The target was an HTH HARE-type domain-containing protein from an Actinomycetes bacterium: MDPREAALQVLRDDPEAELHWTVIWDRALKAGYVDPFTQAGARDEVVAALSAEARSGGIEKTSKGTYRLPRASPG

The starting nanobody, numbered sequentially along its chain, was: QVQLVESGGGLVQAGGSLRLSCAASGSTEIIIWSGWYRQAPGKQRELVAAIILSGKILYADSVKGRFTLSRDNAKNTVYLQMNSLKPEDTAVYYCNVEILGEYWGQGTQVTVSS

All structures and all shifts in binding were computed predictions, and none was checked by experiment.

The first mutant carried two swaps in the binder's CDR2, S54I and Y59I, and ranked lower than the starting design. Ser54 had hydrogen-bonded to the target's Asp26 through both backbone and side chain, while Tyr59 only grazed the target's Phe37. The mutant could not be placed reliably, so the missing serine hydroxyl was only a suspect. The starting design remained the template, the best design so far and the base for further swaps.

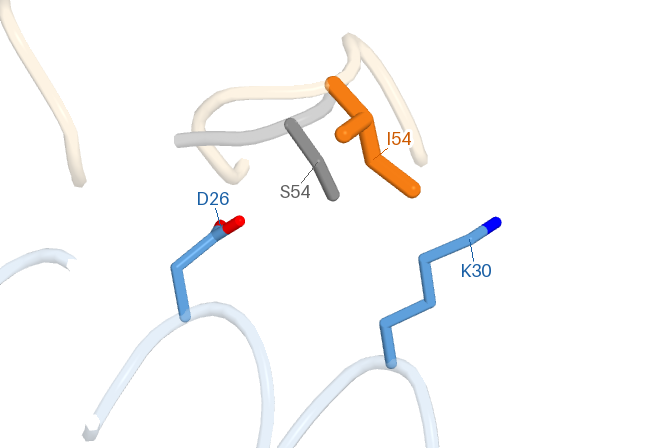
S54I beside target Asp26 and Lys30, with the old side chain gray, the new one orange and the target's residues blue. Dashes in these pictures mark polar contacts in a single prediction; the text goes by what most predictions agree on, which may be fewer bonds.

Next came I52V with K56H, also in CDR2, and this pair ranked lower too. Ile52 had rested against the target's Leu29 and Lys30, and Lys56 had lain along Lys30 and hydrogen-bonded to its backbone. Both replacements were shorter and may have fallen short of that helix, but no dependable structure emerged to show it.

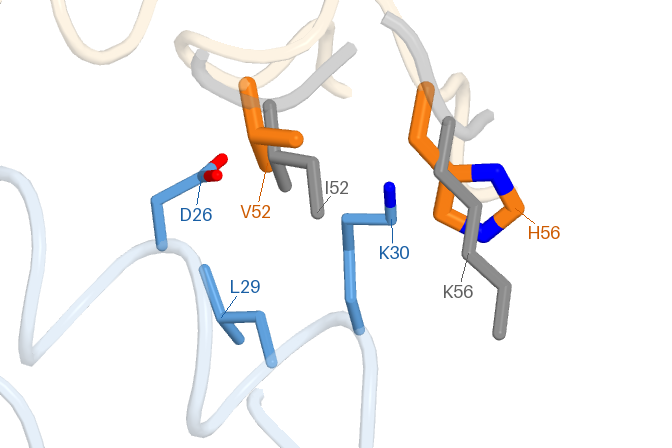
I52V and K56H with target Asp26, Leu29 and Lys30.

Combining L58I and Y59W in CDR2 lowered the ranking. Leu58 had leaned on Pro36 and Phe37 in a target loop, with Tyr59 at the fringe. Branching closer to the backbone at 58, or a bigger ring at 59, might have spoiled that fit, though the mutant's placement was uncertain.

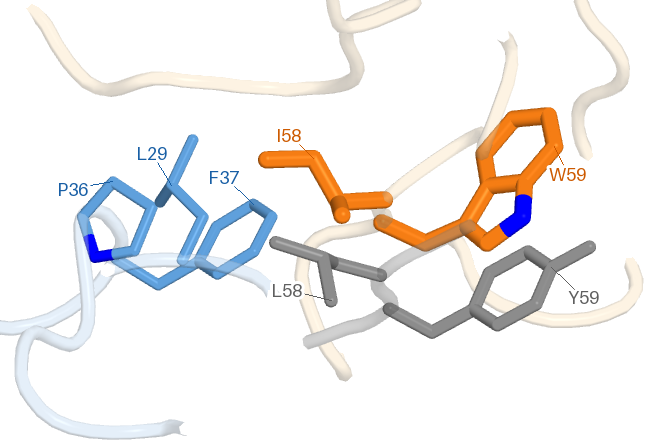
L58I and Y59W near target Leu29, Pro36 and Phe37.

K56L alone ranked about level with the template and was not kept. Leucine still touched the target's Lys30 but gave up the hydrogen bond to its backbone. The binder's Ile52 also lost touch with Lys30, and its Leu58 with the target's Pro36. Apparently these contacts mattered little, or leucine's packing made up for them.

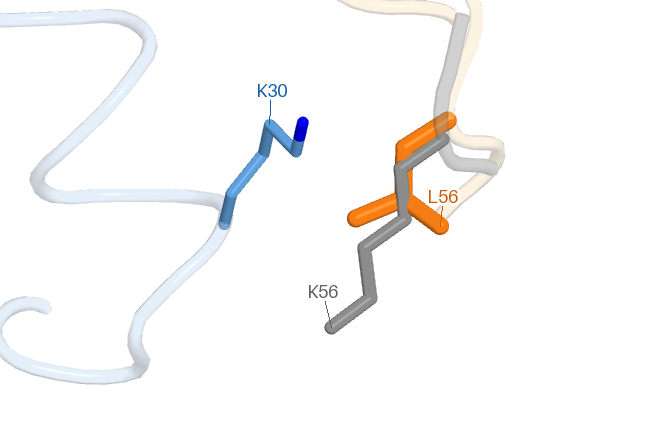
K56L next to target Lys30.

With S54K, the design ranked far lower. A lysine facing the target's Asp26 might have looked like a ready-made salt bridge, yet no convincing complex was predicted. Serine's small hydroxyl had bonded to that carboxylate at close range, and the site probably had no room for a long side chain, whatever its charge.

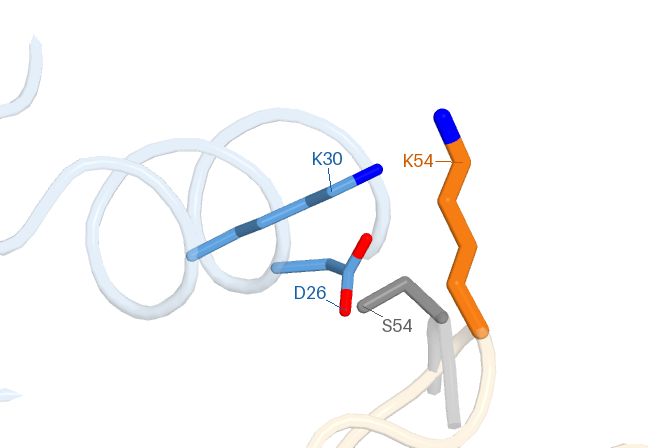
S54K laid onto the template's pose, with target Asp26 and Lys30.

The single swap I52L ranked lower. Leucine matched isoleucine in size and greasiness, but the mutant had no well-defined position on the target. Together with the earlier valine mutant, this suggested that the surface of the target's Leu29 and Lys30 suited isoleucine's particular shape.

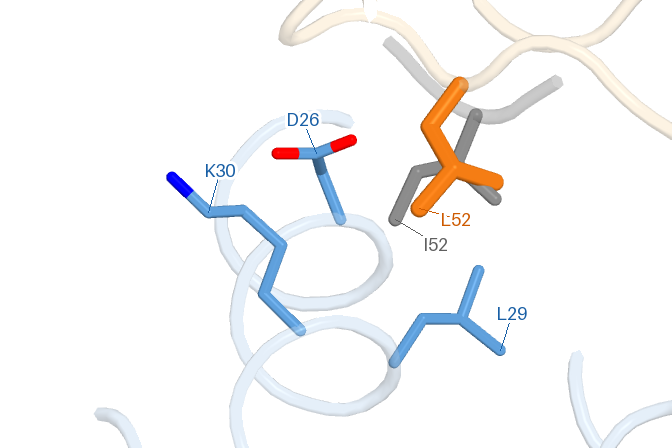
I52L among target Asp26, Leu29 and Lys30.

A mutant pairing L53Q in CDR2 with L100G in CDR3 ranked higher and became the template. Gln53 did what leucine had done, lying against the target's Asp26 and holding it with a backbone hydrogen bond. Position 100 had no lasting contact before or after, and the binder's Glu98 stopped packing against the target's Arg43 while keeping their salt bridge. The contacts did not explain the gain, and neither swap could claim it alone.

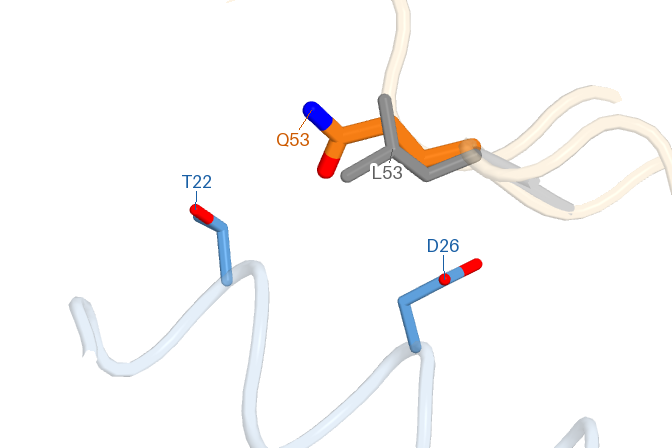
L53Q with target Thr22 and Asp26.

On this template, S54P with L58V ranked far lower and gave no trustworthy pose. Proline had neither a hydroxyl nor a backbone NH, so it presumably forfeited both of Ser54's bonds to the target's Asp26. Valine may have added to the damage by offering less surface to the target's Pro36 and Phe37.

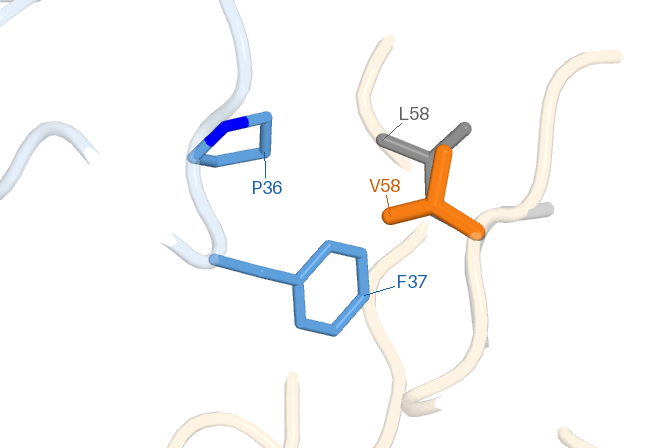
L58V laid onto the template's pose, with target Pro36 and Phe37.

Q53H together with the CDR3 swap E98Q came out below the template. His53 scarcely reached the target's Asp26, losing the packing and the backbone hydrogen bond, and Gln98 only brushed the target's Arg43, where glutamate had formed a salt bridge. Two sites had loosened at once, and either could have been responsible.

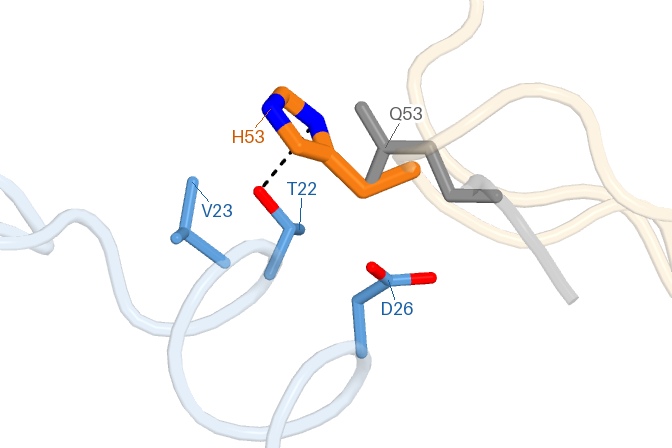
Q53H near target Thr22, Val23 and Asp26.

E98W left the ranking essentially unchanged, and the template stayed. The salt bridge from position 98 vanished, but the indole settled against the target's Trp21 and Arg43, and the binder's Glu102 paired with Arg43 instead. The new contacts seemed to repay roughly what was lost.

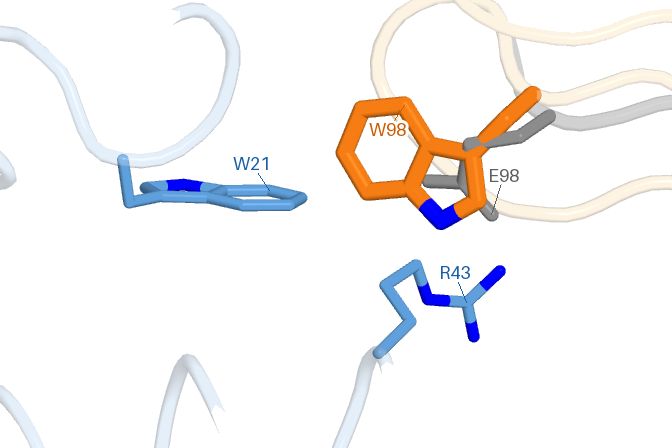
E98W beside target Trp21 and Arg43.

At the same position, E98R ranked far lower. It put a positive charge where glutamate had paired with the target's Arg43. Repulsion between the arginines was the natural reading, although the model could not settle on an arrangement for the complex.

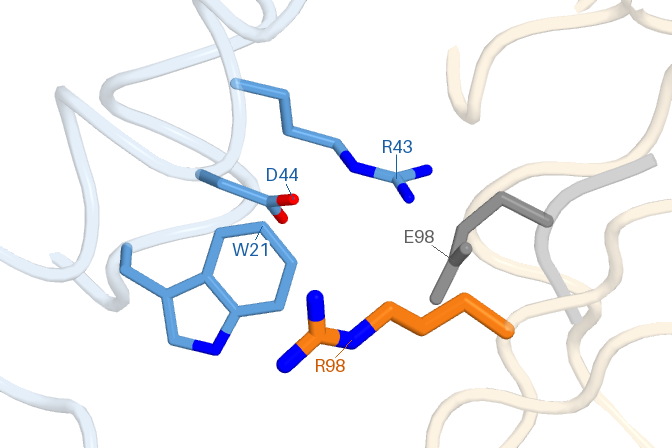
E98R with target Trp21, Arg43 and Asp44.

Swapping in W33I in CDR1 and Y59F in CDR2 sent the design far down the ranking, with no reliable placement. Trp33 had spanned the target's Leu29 and Pro36, linking helix and loop with a broad ring that isoleucine could hardly replace. That seemed a likelier cause than losing the peripheral Tyr59 hydroxyl, but every mutant altered at 59 had ranked lower, and none isolated that position.

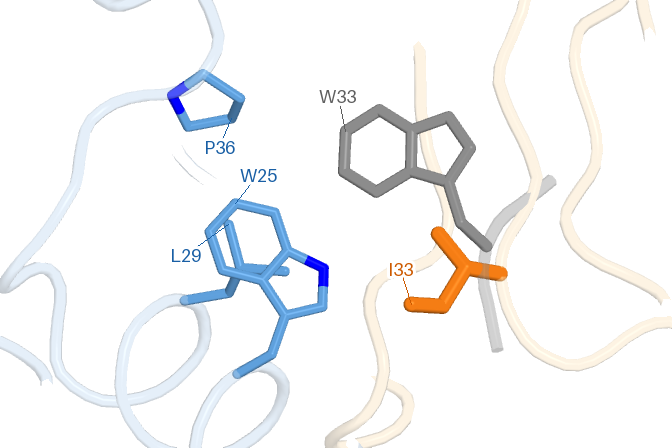
W33I laid onto the template's pose, with target Trp25, Leu29 and Pro36.

E98Q then returned alongside I30N in CDR1, and the mutant ranked higher, so both swaps entered the template. This time Gln98 hydrogen-bonded to the target's Arg43 in place of the salt bridge, while position 30 made no steady contact as either residue. A neutral amide could evidently partner the arginine, but whether it or Asn30 brought the gain remained open.

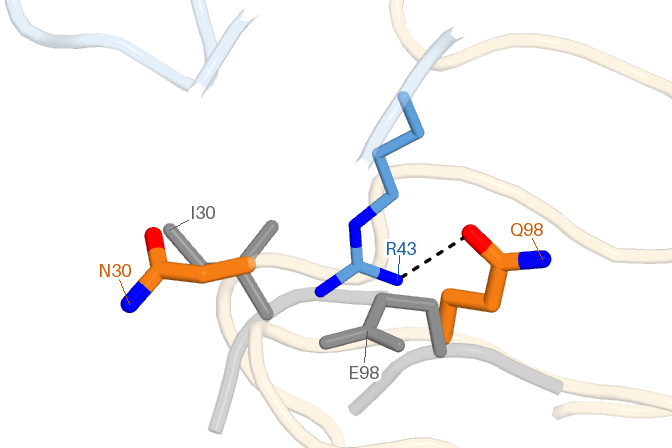
E98Q and I30N, with target Arg43.

Q98L ranked lower than this new template. Leucine could not hydrogen-bond through its side chain and only skimmed the target's Trp21 and Arg43. The binder's Glu102 gained a salt bridge to Arg43, which was not enough. Position 98 appeared to need either a polar partner for the arginine or a surface as broad as tryptophan's.

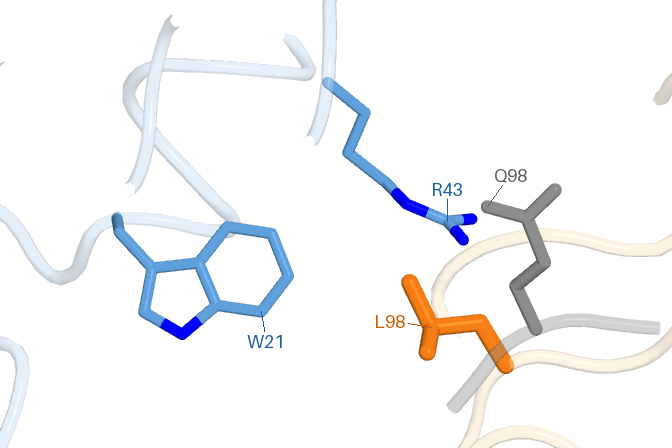
Q98L near target Trp21 and Arg43.

The CDR1 swap I32Y ranked higher and was carried forward. Isoleucine had touched the target's Trp21 and Thr22. Tyrosine kept both, extended to Trp25 and Arg43, and hydrogen-bonded to Arg43, which also gained a salt bridge from the binder's Glu102. An aromatic ring tipped with a hydroxyl plausibly suited a patch where tryptophans lay beside an arginine.

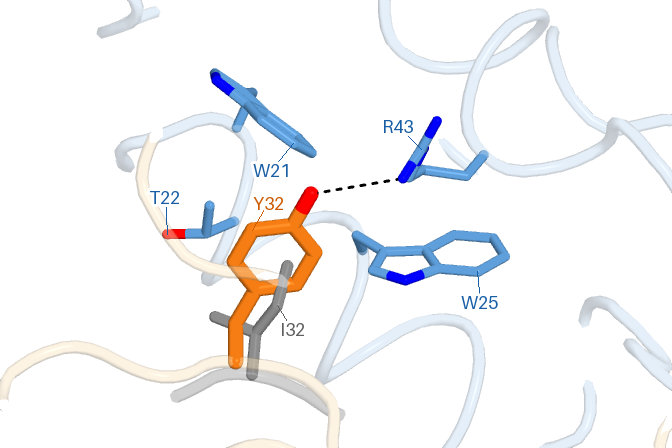
I32Y among target Trp21, Thr22, Trp25 and Arg43.

Q53L, a return to the starting residue, ranked higher and joined the template. Leucine preserved the packing and backbone hydrogen bond with the target's Asp26 and added a hydrophobic contact with its Val23, the likely source of the gain. The earlier rise with glutamine might therefore have come from L100G, although the surrounding design had since changed.

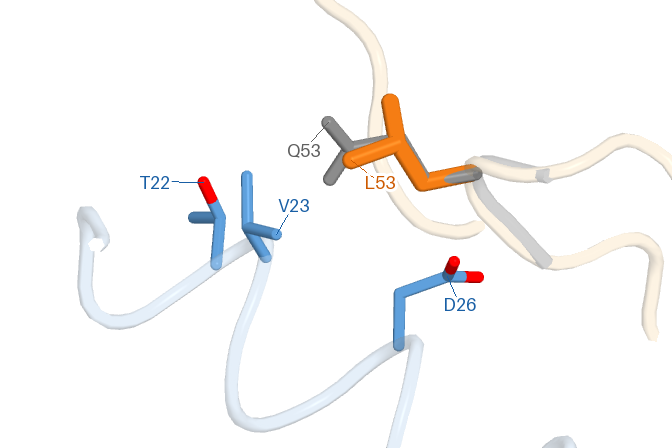
Q53L with target Thr22, Val23 and Asp26.

The L53P mutant ranked far lower. Proline sat against the target's Trp25 and Asp26 but lost Val23 and the backbone hydrogen bond, as expected without an NH. The disturbance spread to CDR1: Tyr32 stopped packing against the target's Trp25 and Arg43, and Trp33 traded the target's Leu29 for Trp25. New packing between the binder's Gln98 and Arg43 did not compensate.

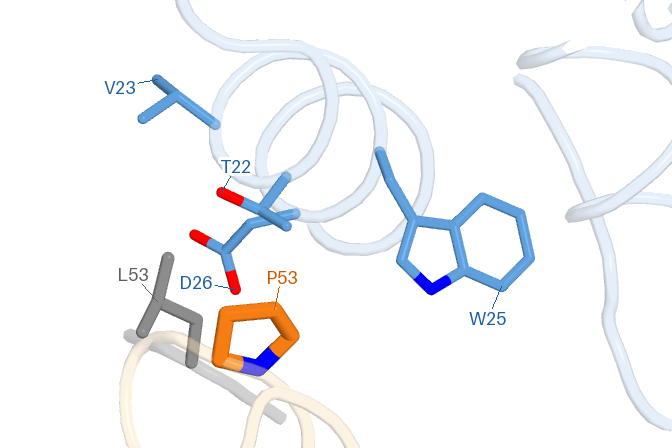
L53P near target Thr22, Val23, Trp25 and Asp26.

K56L, repeated on the updated template, ranked about the same and was left out. By now Lys56 merely lay against the target's Lys30, without its earlier hydrogen bond, and leucine did likewise. A stretch of hydrocarbon seemed sufficient there.

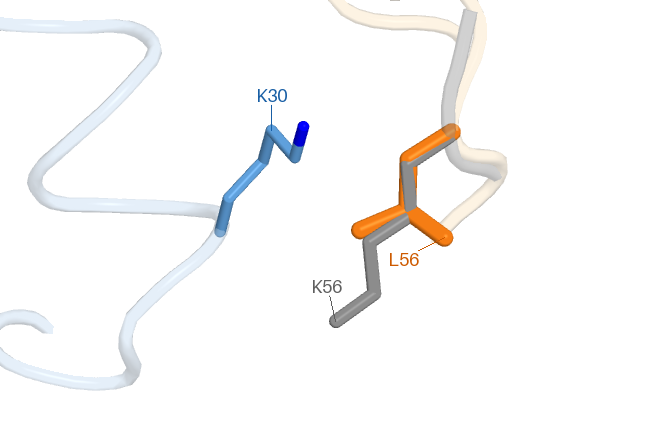
K56L beside target Lys30.

The best design overall carried I30N, I32Y, E98Q and L100G, had a confidently predicted interface and ranked far higher than the start: QVQLVESGGGLVQAGGSLRLSCAASGSTENIYWSGWYRQAPGKQRELVAAIILSGKILYADSVKGRFTLSRDNAKNTVYLQMNSLKPEDTAVYYCNVQIGGEYWGQGTQVTVSS

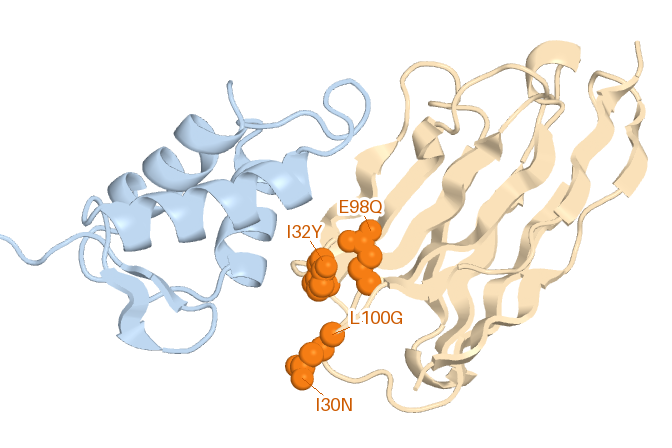
The whole final complex, with the target pale blue, the binder pale orange and the side chains that differ from the start as orange spheres.

The predictions favored a binder that covered the target's helix from Trp21 to Lys30, its Pro36 and Phe37 loop, and its Arg43. In CDR1 that meant aromatic rings: Tyr32 to reach the target's tryptophans and bond to Arg43, and probably Trp33 to bridge Leu29 and Pro36. In CDR2 it meant Ile52 against the target's Leu29 and Lys30, Leu53 against Val23, and a small Ser54, with the backbones of 53 and 54 and the serine hydroxyl all holding Asp26. The binder's Leu58 and its framework residues Leu47 and Ala60 gave the target loop a hydrophobic rest, though none was tested alone.

Binder position 98 did well with glutamine or glutamate facing Arg43 and tolerated tryptophan, while 56 accepted lysine or leucine. The predictions argued against proline at 53 and probably 54, larger side chains at 54, even subtle reshaping at 52, and leucine or, above all, arginine at 98.